A nanobody against an enterobacterial proteasome subunit beta

A glutamate on a helix of the target, proteasome subunit beta from Enterobacterales, forms a salt bridge with the starting nanobody. The rest of the site comprises that helix and an adjacent loop with exposed nonpolar side chains. Nothing here is measured: every structure and outcome is a prediction.

Target sequence: MTTVAWDGKTLASDTQASTGDVVCSRNEQKIYTAPSSGWEVYGDKILAIGCSGDCGAEMELQDLMANGMTYATEFLPTFGFSAIAIIGAGRAYVISKKEGDTRANISLQVEPYAIGSGGLIARTAMRCGKDAREAVQVAIEMDCYSGGNVDSFTIDQPAFIIVRKD

Starting nanobody: QVQLAESGGGLVQPGGSLRLSCSASGGTSSLSAAGWYRQAPGKQRELVASIFSSKGGYTNYADSVKGRFTISRDNVEKRVYLEMNNLKPEDTAVYYCNARFGNKAYWGQGTQVTVSS

In silico complex, binder last:
């Protein structure tokens, strides 16, 4: 259970992990930055991703992006997930796959967007003028499956730094 | 183009151990991800363990096998292994290897594991 929000400049997430109704961590990493060797989707360099869904899906996605991910790329059928993959200012891919499927749906997103159990809350907050970090904070307060801190990745930060704010 | 073959299945008593192996032949692409799945009669195929290239070979396990099963791989020989310890009757199933080479995934034919007194 997760909130990940993208406002066109900043990708933000909560840090809570849960198994069923039990909180397992308040310091779970949900935002990942590209290694120096790079990530690609449809020929675009990916700067960072934020993931929601089955545990482990983020590792498979990273492997596929490292090899250059296309529409024809095949996943193992194991995981269902959604992800926001940052291309640049105002540009991201939304990537989703259902458990059992071997191919993901990949679409270009040019407006603020959010995913996860708190995604609708965060999208609404951003529609009302909040930035991505503020939107995730609202989701933490209202979605019982989102919690912990707010991590973020901002495009104009020197050296891709994940920022945590209590 | 890639063909996968599982081996190492068989009959074992509860508490016993088995090591499954999955060998790839054909193709030239590198192994990028793999998993073991199982299907008991009348049940859906389920994940047992998976292994990925990221972060030095990230692994994931079904809750029912954590601490008892270990997935590993040999990228040079294009092999995937499942070490199964402290086997239980509920582990009885056909075990399938699934592996991705480049951007394409392949399945093996399956190997039977039976845990019975």

Numbering is sequential along each chain and follows no antibody scheme. Nanobody residues are spelled out (arginine 100), and target residues are abbreviated (Glu60). Each mutant is made from, and compared with, the best design so far, called the reference.

1. Serine 30 to proline in CDR1, with alanine 105 to leucine in CDR3, greatly increases predicted affinity. Position 30 has no steady contact in either form. Leucine 105 keeps alanine's backbone hydrogen bond to Glu74 and adds packing on Glu74, Leu76 and Thr102, plausibly burying more nonpolar surface. Tyrosine 58 and arginine 100 gain hydrogen bonds to the backbones of Cys55 and Glu74, and serine 50 replaces tyrosine 37 as the hydrogen-bond partner of Thr78. Neither mutation is isolated, and both enter the reference.

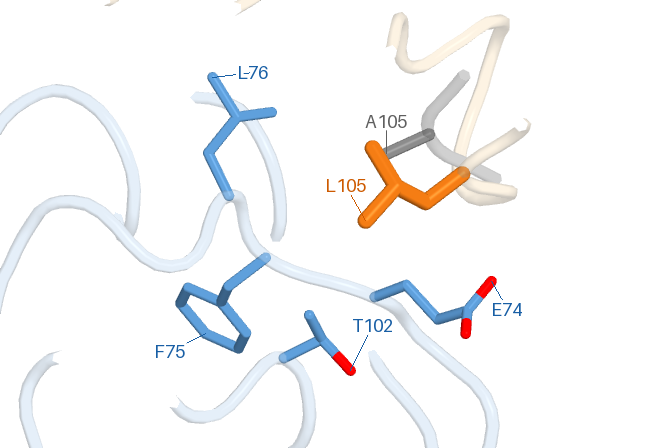
Alanine 105 to leucine beside Glu74, Phe75, Leu76 and Thr102, with the old side chain gray, the new one orange and target residues blue. Only one of the repeated predictions is pictured each time, with dashes for its possible hydrogen bonds; the text goes by what most predictions agree on, which may be fewer bonds.

2. Isoleucine 51 to glutamine and tyrosine 58 to asparagine, both in CDR2, rank worse. Glutamine 51 only grazes Leu76. Asparagine 58 rests on Met59, giving up the tyrosine's bond to Cys55 and its packing on Gly56 and Phe79, which suggests that the aromatic ring and its reach matter.

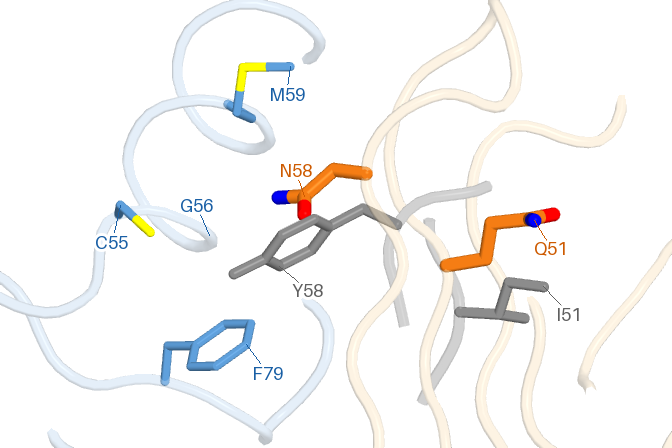
Tyrosine 58 to asparagine and isoleucine 51 to glutamine, with Cys55, Gly56, Met59 and Phe79.

3. Alanine 33 to serine in CDR1, with asparagine 103 to leucine in CDR3, is strongly disfavored by the calculation. No reliable complex emerges, so only the old contacts offer clues. Serine would put a hydroxyl where alanine meets nonpolar Leu76, and leucine cannot make the asparagine's side-chain hydrogen bond to the Gly68 backbone.

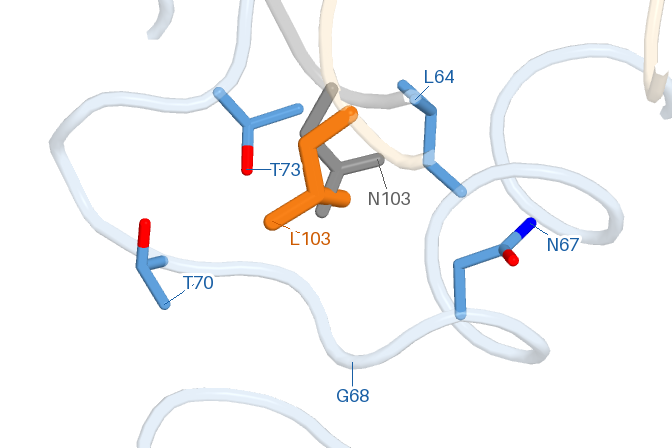
Asparagine 103 to leucine, with Leu64, Asn67, Gly68, Thr70 and Thr73.

4. Serine 53 to isoleucine, lysine 55 to leucine and asparagine 103 to histidine are together predicted to be advantageous. In CDR2, isoleucine 53 makes no lasting contact, and leucine 55 lies on Met59 as lysine did. Histidine 103 trades the Gly68 bond for hydrogen bonds to Thr73 and the Leu64 backbone, and extends its packing to Leu64 and Asn67. A ring that both packs and bonds seems suited to this partly polar patch, though its share is not isolated. All three mutations are carried forward.

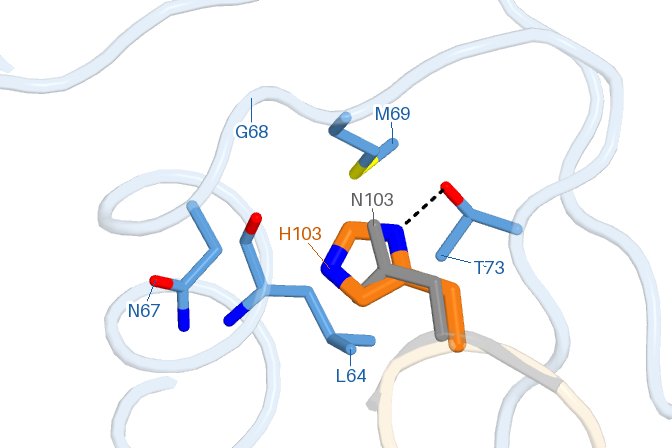
Asparagine 103 to histidine, with Leu64, Asn67, Gly68, Met69 and Thr73.

5. Glycine 35 to serine in CDR1, with leucine 55 to phenylalanine, ranks far worse. Position 35 still just brushes Leu76, while phenylalanine spreads from Met59 onto Gln62 and Asp63, polar partners that may suit it poorly. Serine 50 loses Thr78 to tyrosine 37, and arginine 100 leaves Leu76, hinting at a shifted fit.

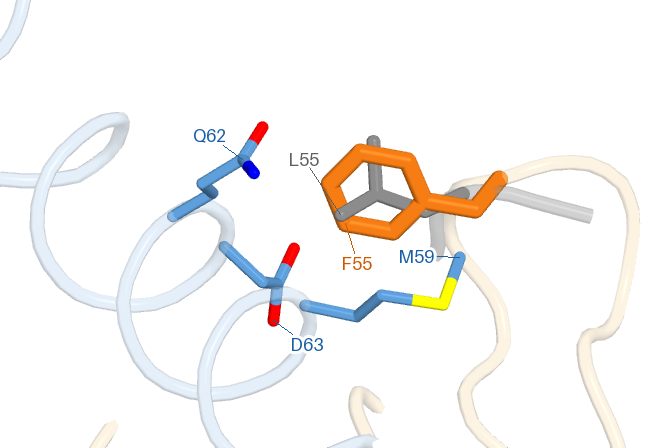
Leucine 55 to phenylalanine, with Met59, Gln62 and Asp63.

6. With phenylalanine 52 to tyrosine in CDR2, leucine 55 to valine and histidine 103 to asparagine, predicted affinity decreases. Positions 52 and 55 keep their partners. Asparagine 103 regains the Gly68 bond but lacks the histidine's wider contacts, consistent with a preference for histidine. Serine 50 again loses Thr78.

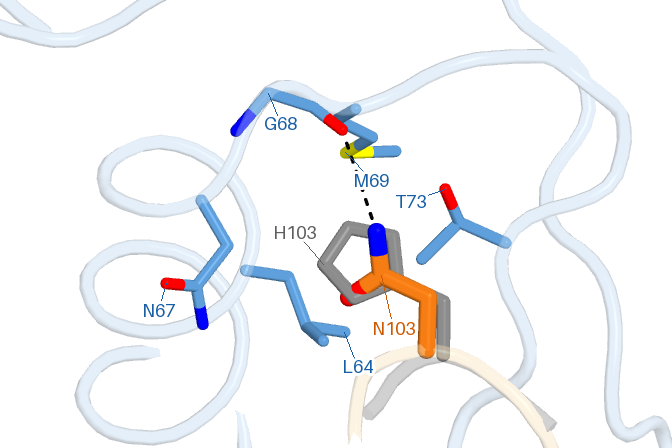
Histidine 103 to asparagine, with Leu64, Asn67, Gly68, Met69 and Thr73.

7. Leucine 55 to tyrosine, arginine 100 to histidine in CDR3 and histidine 103 to isoleucine are predicted to be severely damaging. The binding mode becomes uncertain. In the reference, arginine 100 forms the salt bridge to Glu60, bonds to the Glu74 backbone and packs on Leu64 and Leu76. A shorter, mostly neutral histidine is unlikely to do all this, and isoleucine 103 has no polar side-chain group.

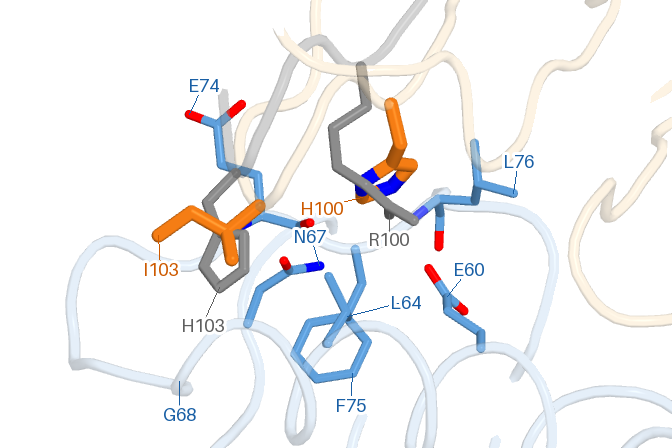
Arginine 100 to histidine and histidine 103 to isoleucine, with Glu60, Leu64, Asn67, Gly68, Glu74, Phe75 and Leu76.

8. Glycine 35 to arginine with arginine 100 to lysine ranks much worse. The calculation finds no convincing placement. Lysine keeps the charge but lacks the broad guanidinium group that can bond in several directions. Alternatively, a large residue at position 35 may crowd Leu76.

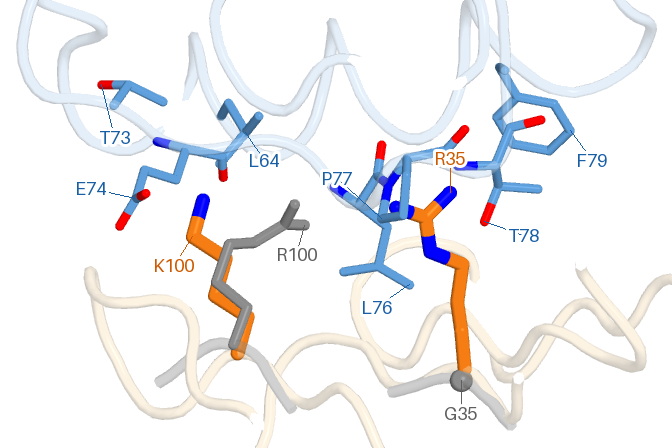
Arginine 100 to lysine and glycine 35 to arginine, laid onto the reference pose, with Leu64, Thr73, Glu74 and Leu76 to Phe79.

9. Phenylalanine 52 to leucine, with glycine 102 to serine in CDR3, is predicted to be tolerated, ranking about level. Leucine keeps Glu60 and exchanges Leu76 and Phe79 for Met59, so one nonpolar contact may offset another. Serine 102 loses the glycine's marginal touch on Leu64. The reference stays unchanged.

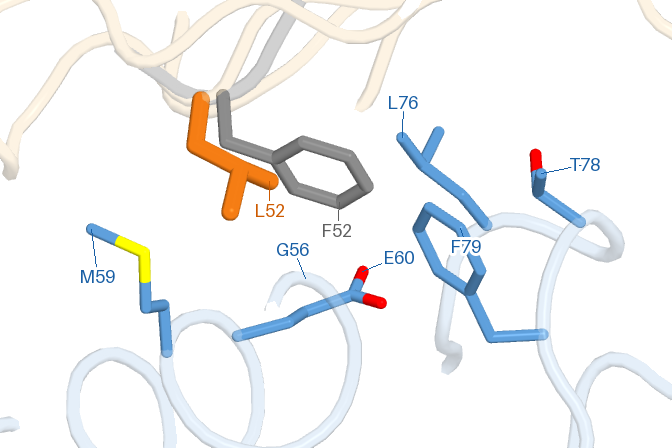
Phenylalanine 52 to leucine, with Gly56, Met59, Glu60, Leu76, Thr78 and Phe79.

10. The calculation strongly disfavors serine 32 to histidine in CDR1, serine 50 to alanine in CDR2 and leucine 105 to isoleucine. Histidine 32 only skims the helix, and isoleucine 105 actually adds packing on Phe75 and Leu76. The cost may lie elsewhere: alanine 50 cannot hydrogen-bond to Thr78, arginine 100 loses packing on Glu60 and Leu76, and histidine 103 loses its bond to Leu64.

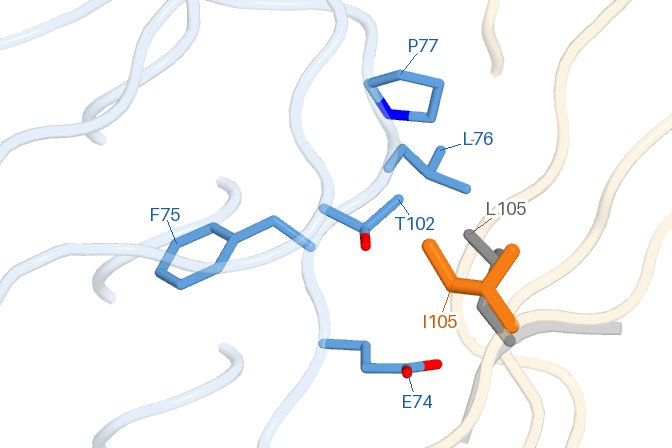
Leucine 105 to isoleucine, with Glu74, Phe75, Leu76, Pro77 and Thr102.

11. Tyrosine 58 to arginine and glycine 102 to lysine sharply decrease predicted affinity. Arginine 58 retains Met59 but loses Cys55 and Gly56, much as asparagine did, and lysine 102 finds no stable partner. Neither new charge forms a salt bridge, despite the acidic residues in the site. Alanine 33 and serine 50 also lose their contacts with the target loop.

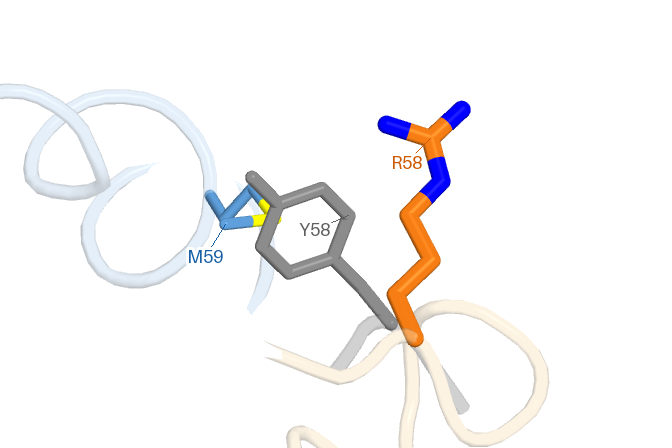
Tyrosine 58 to arginine beside Met59, with the old binder laid onto the new pose.

12. Phenylalanine 52 to methionine with arginine 100 to phenylalanine ranks far below the reference. No dependable structure results. Phenylalanine 100 could offer packing but neither the salt bridge nor the side-chain hydrogen bond. Since position 52 accepts leucine, the missing arginine is the likelier cause.

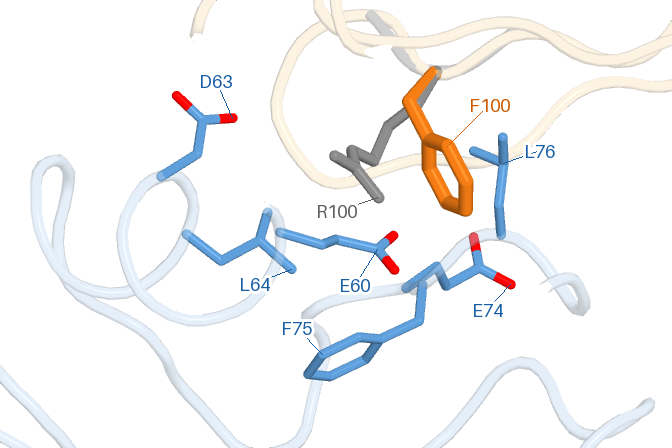
Arginine 100 to phenylalanine, laid onto the reference pose, with Glu60, Asp63, Leu64, Glu74, Phe75 and Leu76.

13. Glycine 102 to threonine and lysine 104 to asparagine, both in CDR3, are disfavored by the calculation. Position 102 remains at the fringe of Leu64. Lysine 104 forms a salt bridge with Glu74, which neutral asparagine hardly reaches, and losing that pair probably contributes.

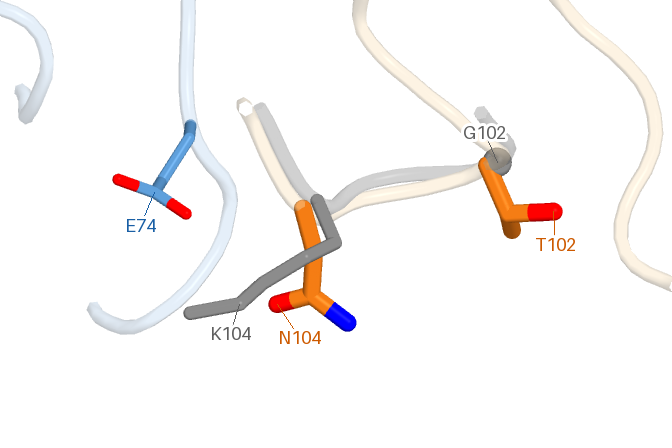
Lysine 104 to asparagine and glycine 102 to threonine, with Glu74.

14. Tyrosine 58 to histidine, asparagine 98 to aspartate in CDR3 and arginine 100 to isoleucine are predicted to be highly damaging. The nanobody cannot be placed with confidence. Isoleucine would leave Glu60 without its countercharge, while aspartate would bring a charge near nonpolar Leu76 and Pro77.

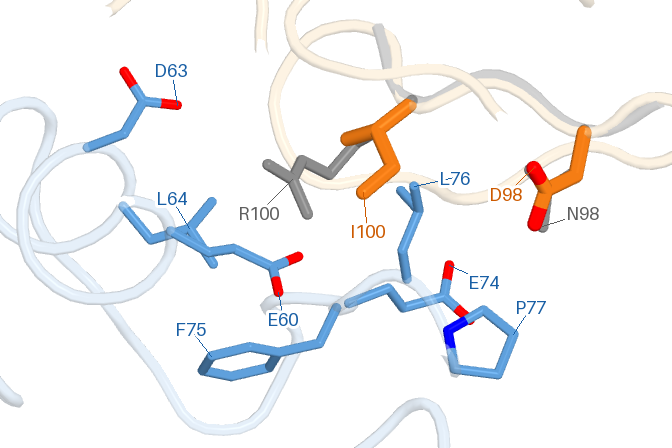
Arginine 100 to isoleucine and asparagine 98 to aspartate, laid onto the reference pose, with Glu60, Asp63, Leu64 and Glu74 to Pro77.

15. Asparagine 98 to glutamine with arginine 100 to tyrosine also ranks far worse. The complex is again unresolved. The mutation at position 98 is conservative and affects only slight contacts, which points to position 100, where a hydroxyl apparently cannot replace the guanidinium group.

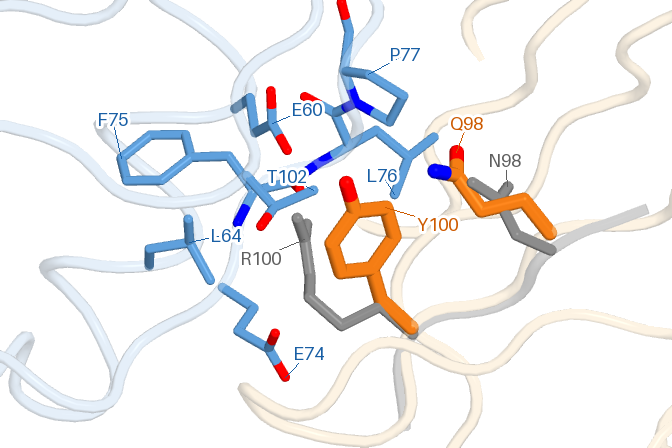
Arginine 100 to tyrosine and asparagine 98 to glutamine, laid onto the reference pose, with Glu60, Leu64, Glu74 to Pro77 and Thr102.

16. Serine 50 to arginine, phenylalanine 52 to leucine and asparagine 98 to serine leave predicted affinity about unchanged. Arginine 50 gives up Thr78 but forms a salt bridge with Glu60, bonds to the Gly56 backbone and covers Leu76 and Phe79, which leucine 52 vacates. Serine 98 remains peripheral, and histidine 103 loses Leu64. Gains and losses seem to cancel, and the reference stands.

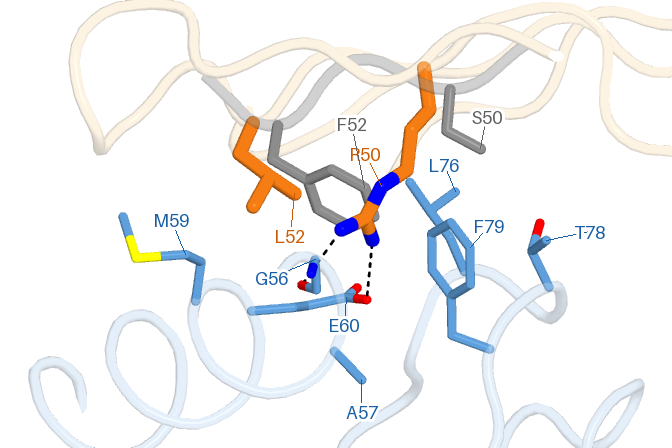
Serine 50 to arginine and phenylalanine 52 to leucine, with Gly56, Ala57, Met59, Glu60, Leu76, Thr78 and Phe79.

17. Leucine 55 to phenylalanine with tyrosine 58 to phenylalanine ranks worse. Phenylalanine 55 reaches Gln62 as well as Met59. Without the hydroxyl, position 58 keeps Met59 but loses the Cys55 bond and Gly56 packing, so the ring alone may be insufficient. Serine 50 also leaves Thr78.

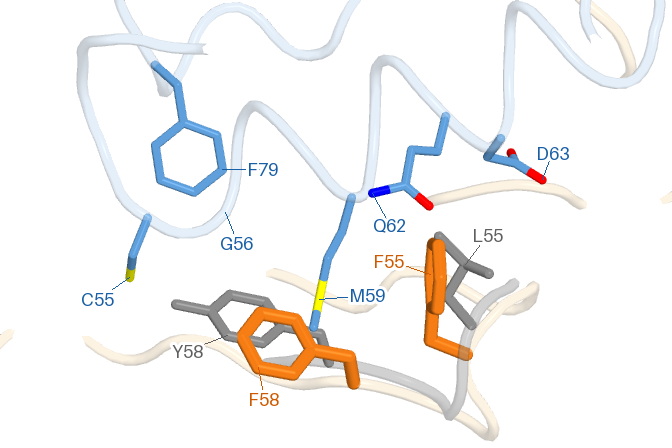
Tyrosine 58 and leucine 55, each to phenylalanine, with Cys55, Gly56, Met59, Gln62, Asp63 and Phe79.

18. Phenylalanine 52 to tryptophan with leucine 55 to methionine is favored by the calculation. Tryptophan keeps Glu60, Leu76 and Phe79, adds Thr78, and hydrogen-bonds to Glu60, presumably through its indole nitrogen. Flexible methionine extends from Met59 to Gly56 and Glu60. These gains appear to outweigh some packing lost by serine 50 and arginine 100. Both mutations are kept, with their separate effects unknown.

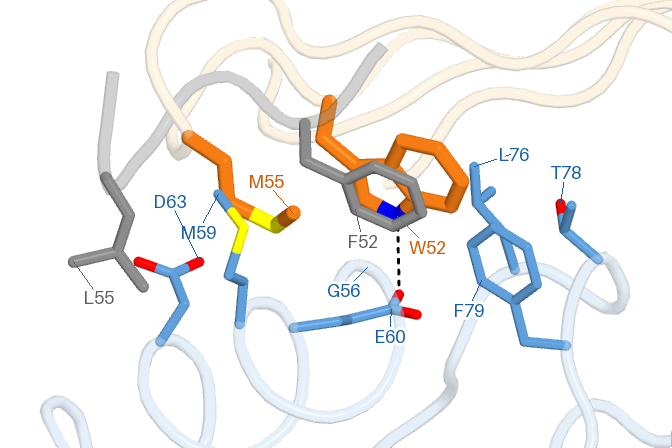
Phenylalanine 52 to tryptophan and leucine 55 to methionine, with Gly56, Met59, Glu60, Asp63, Leu76, Thr78 and Phe79.

Mutant 18 is the best design overall, ranking far better than the start and having a confidently modelled interface. It carries proline 30, tryptophan 52, isoleucine 53, methionine 55, histidine 103 and leucine 105.

Final nanobody: QVQLAESGGGLVQPGGSLRLSCSASGGTSPLSAAGWYRQAPGKQRELVASIWISMGGYTNYADSVKGRFTISRDNVEKRVYLEMNNLKPEDTAVYYCNARFGHKLYWGQGTQVTVSS

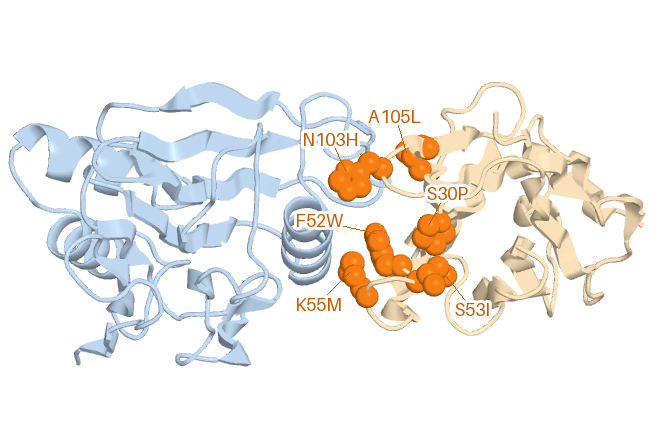
The final complex, with the target pale blue, the binder pale orange and side chains that differ from the start as orange spheres.

The predictions favor a binder that spans the helix and loop with side chains able both to pack and to hydrogen-bond. Arginine 100 links Glu60 to the Glu74 backbone, and every mutant lacking it ranks far worse, although each carries other mutations. Around it, the favored residues are tryptophan 52 against Glu60, Leu76 and Phe79, histidine 103 against Leu64, Asn67 and Thr73, and leucine 105 against Glu74 and Thr102. The helix near Gly56 and Met59 appears to suit flexible, nonpolar methionine 55 and aromatic tyrosine 58. A positive charge at position 104 complements Glu74, and serine 50 supplies a hydrogen bond to Thr78.

With the caveat that mutations are never tested singly, the predictions argue against replacing arginine 100 or tyrosine 58, placing an aromatic ring at position 55 or a purely nonpolar residue at 103, and enlarging alanine 33 or glycine 35 beside Leu76.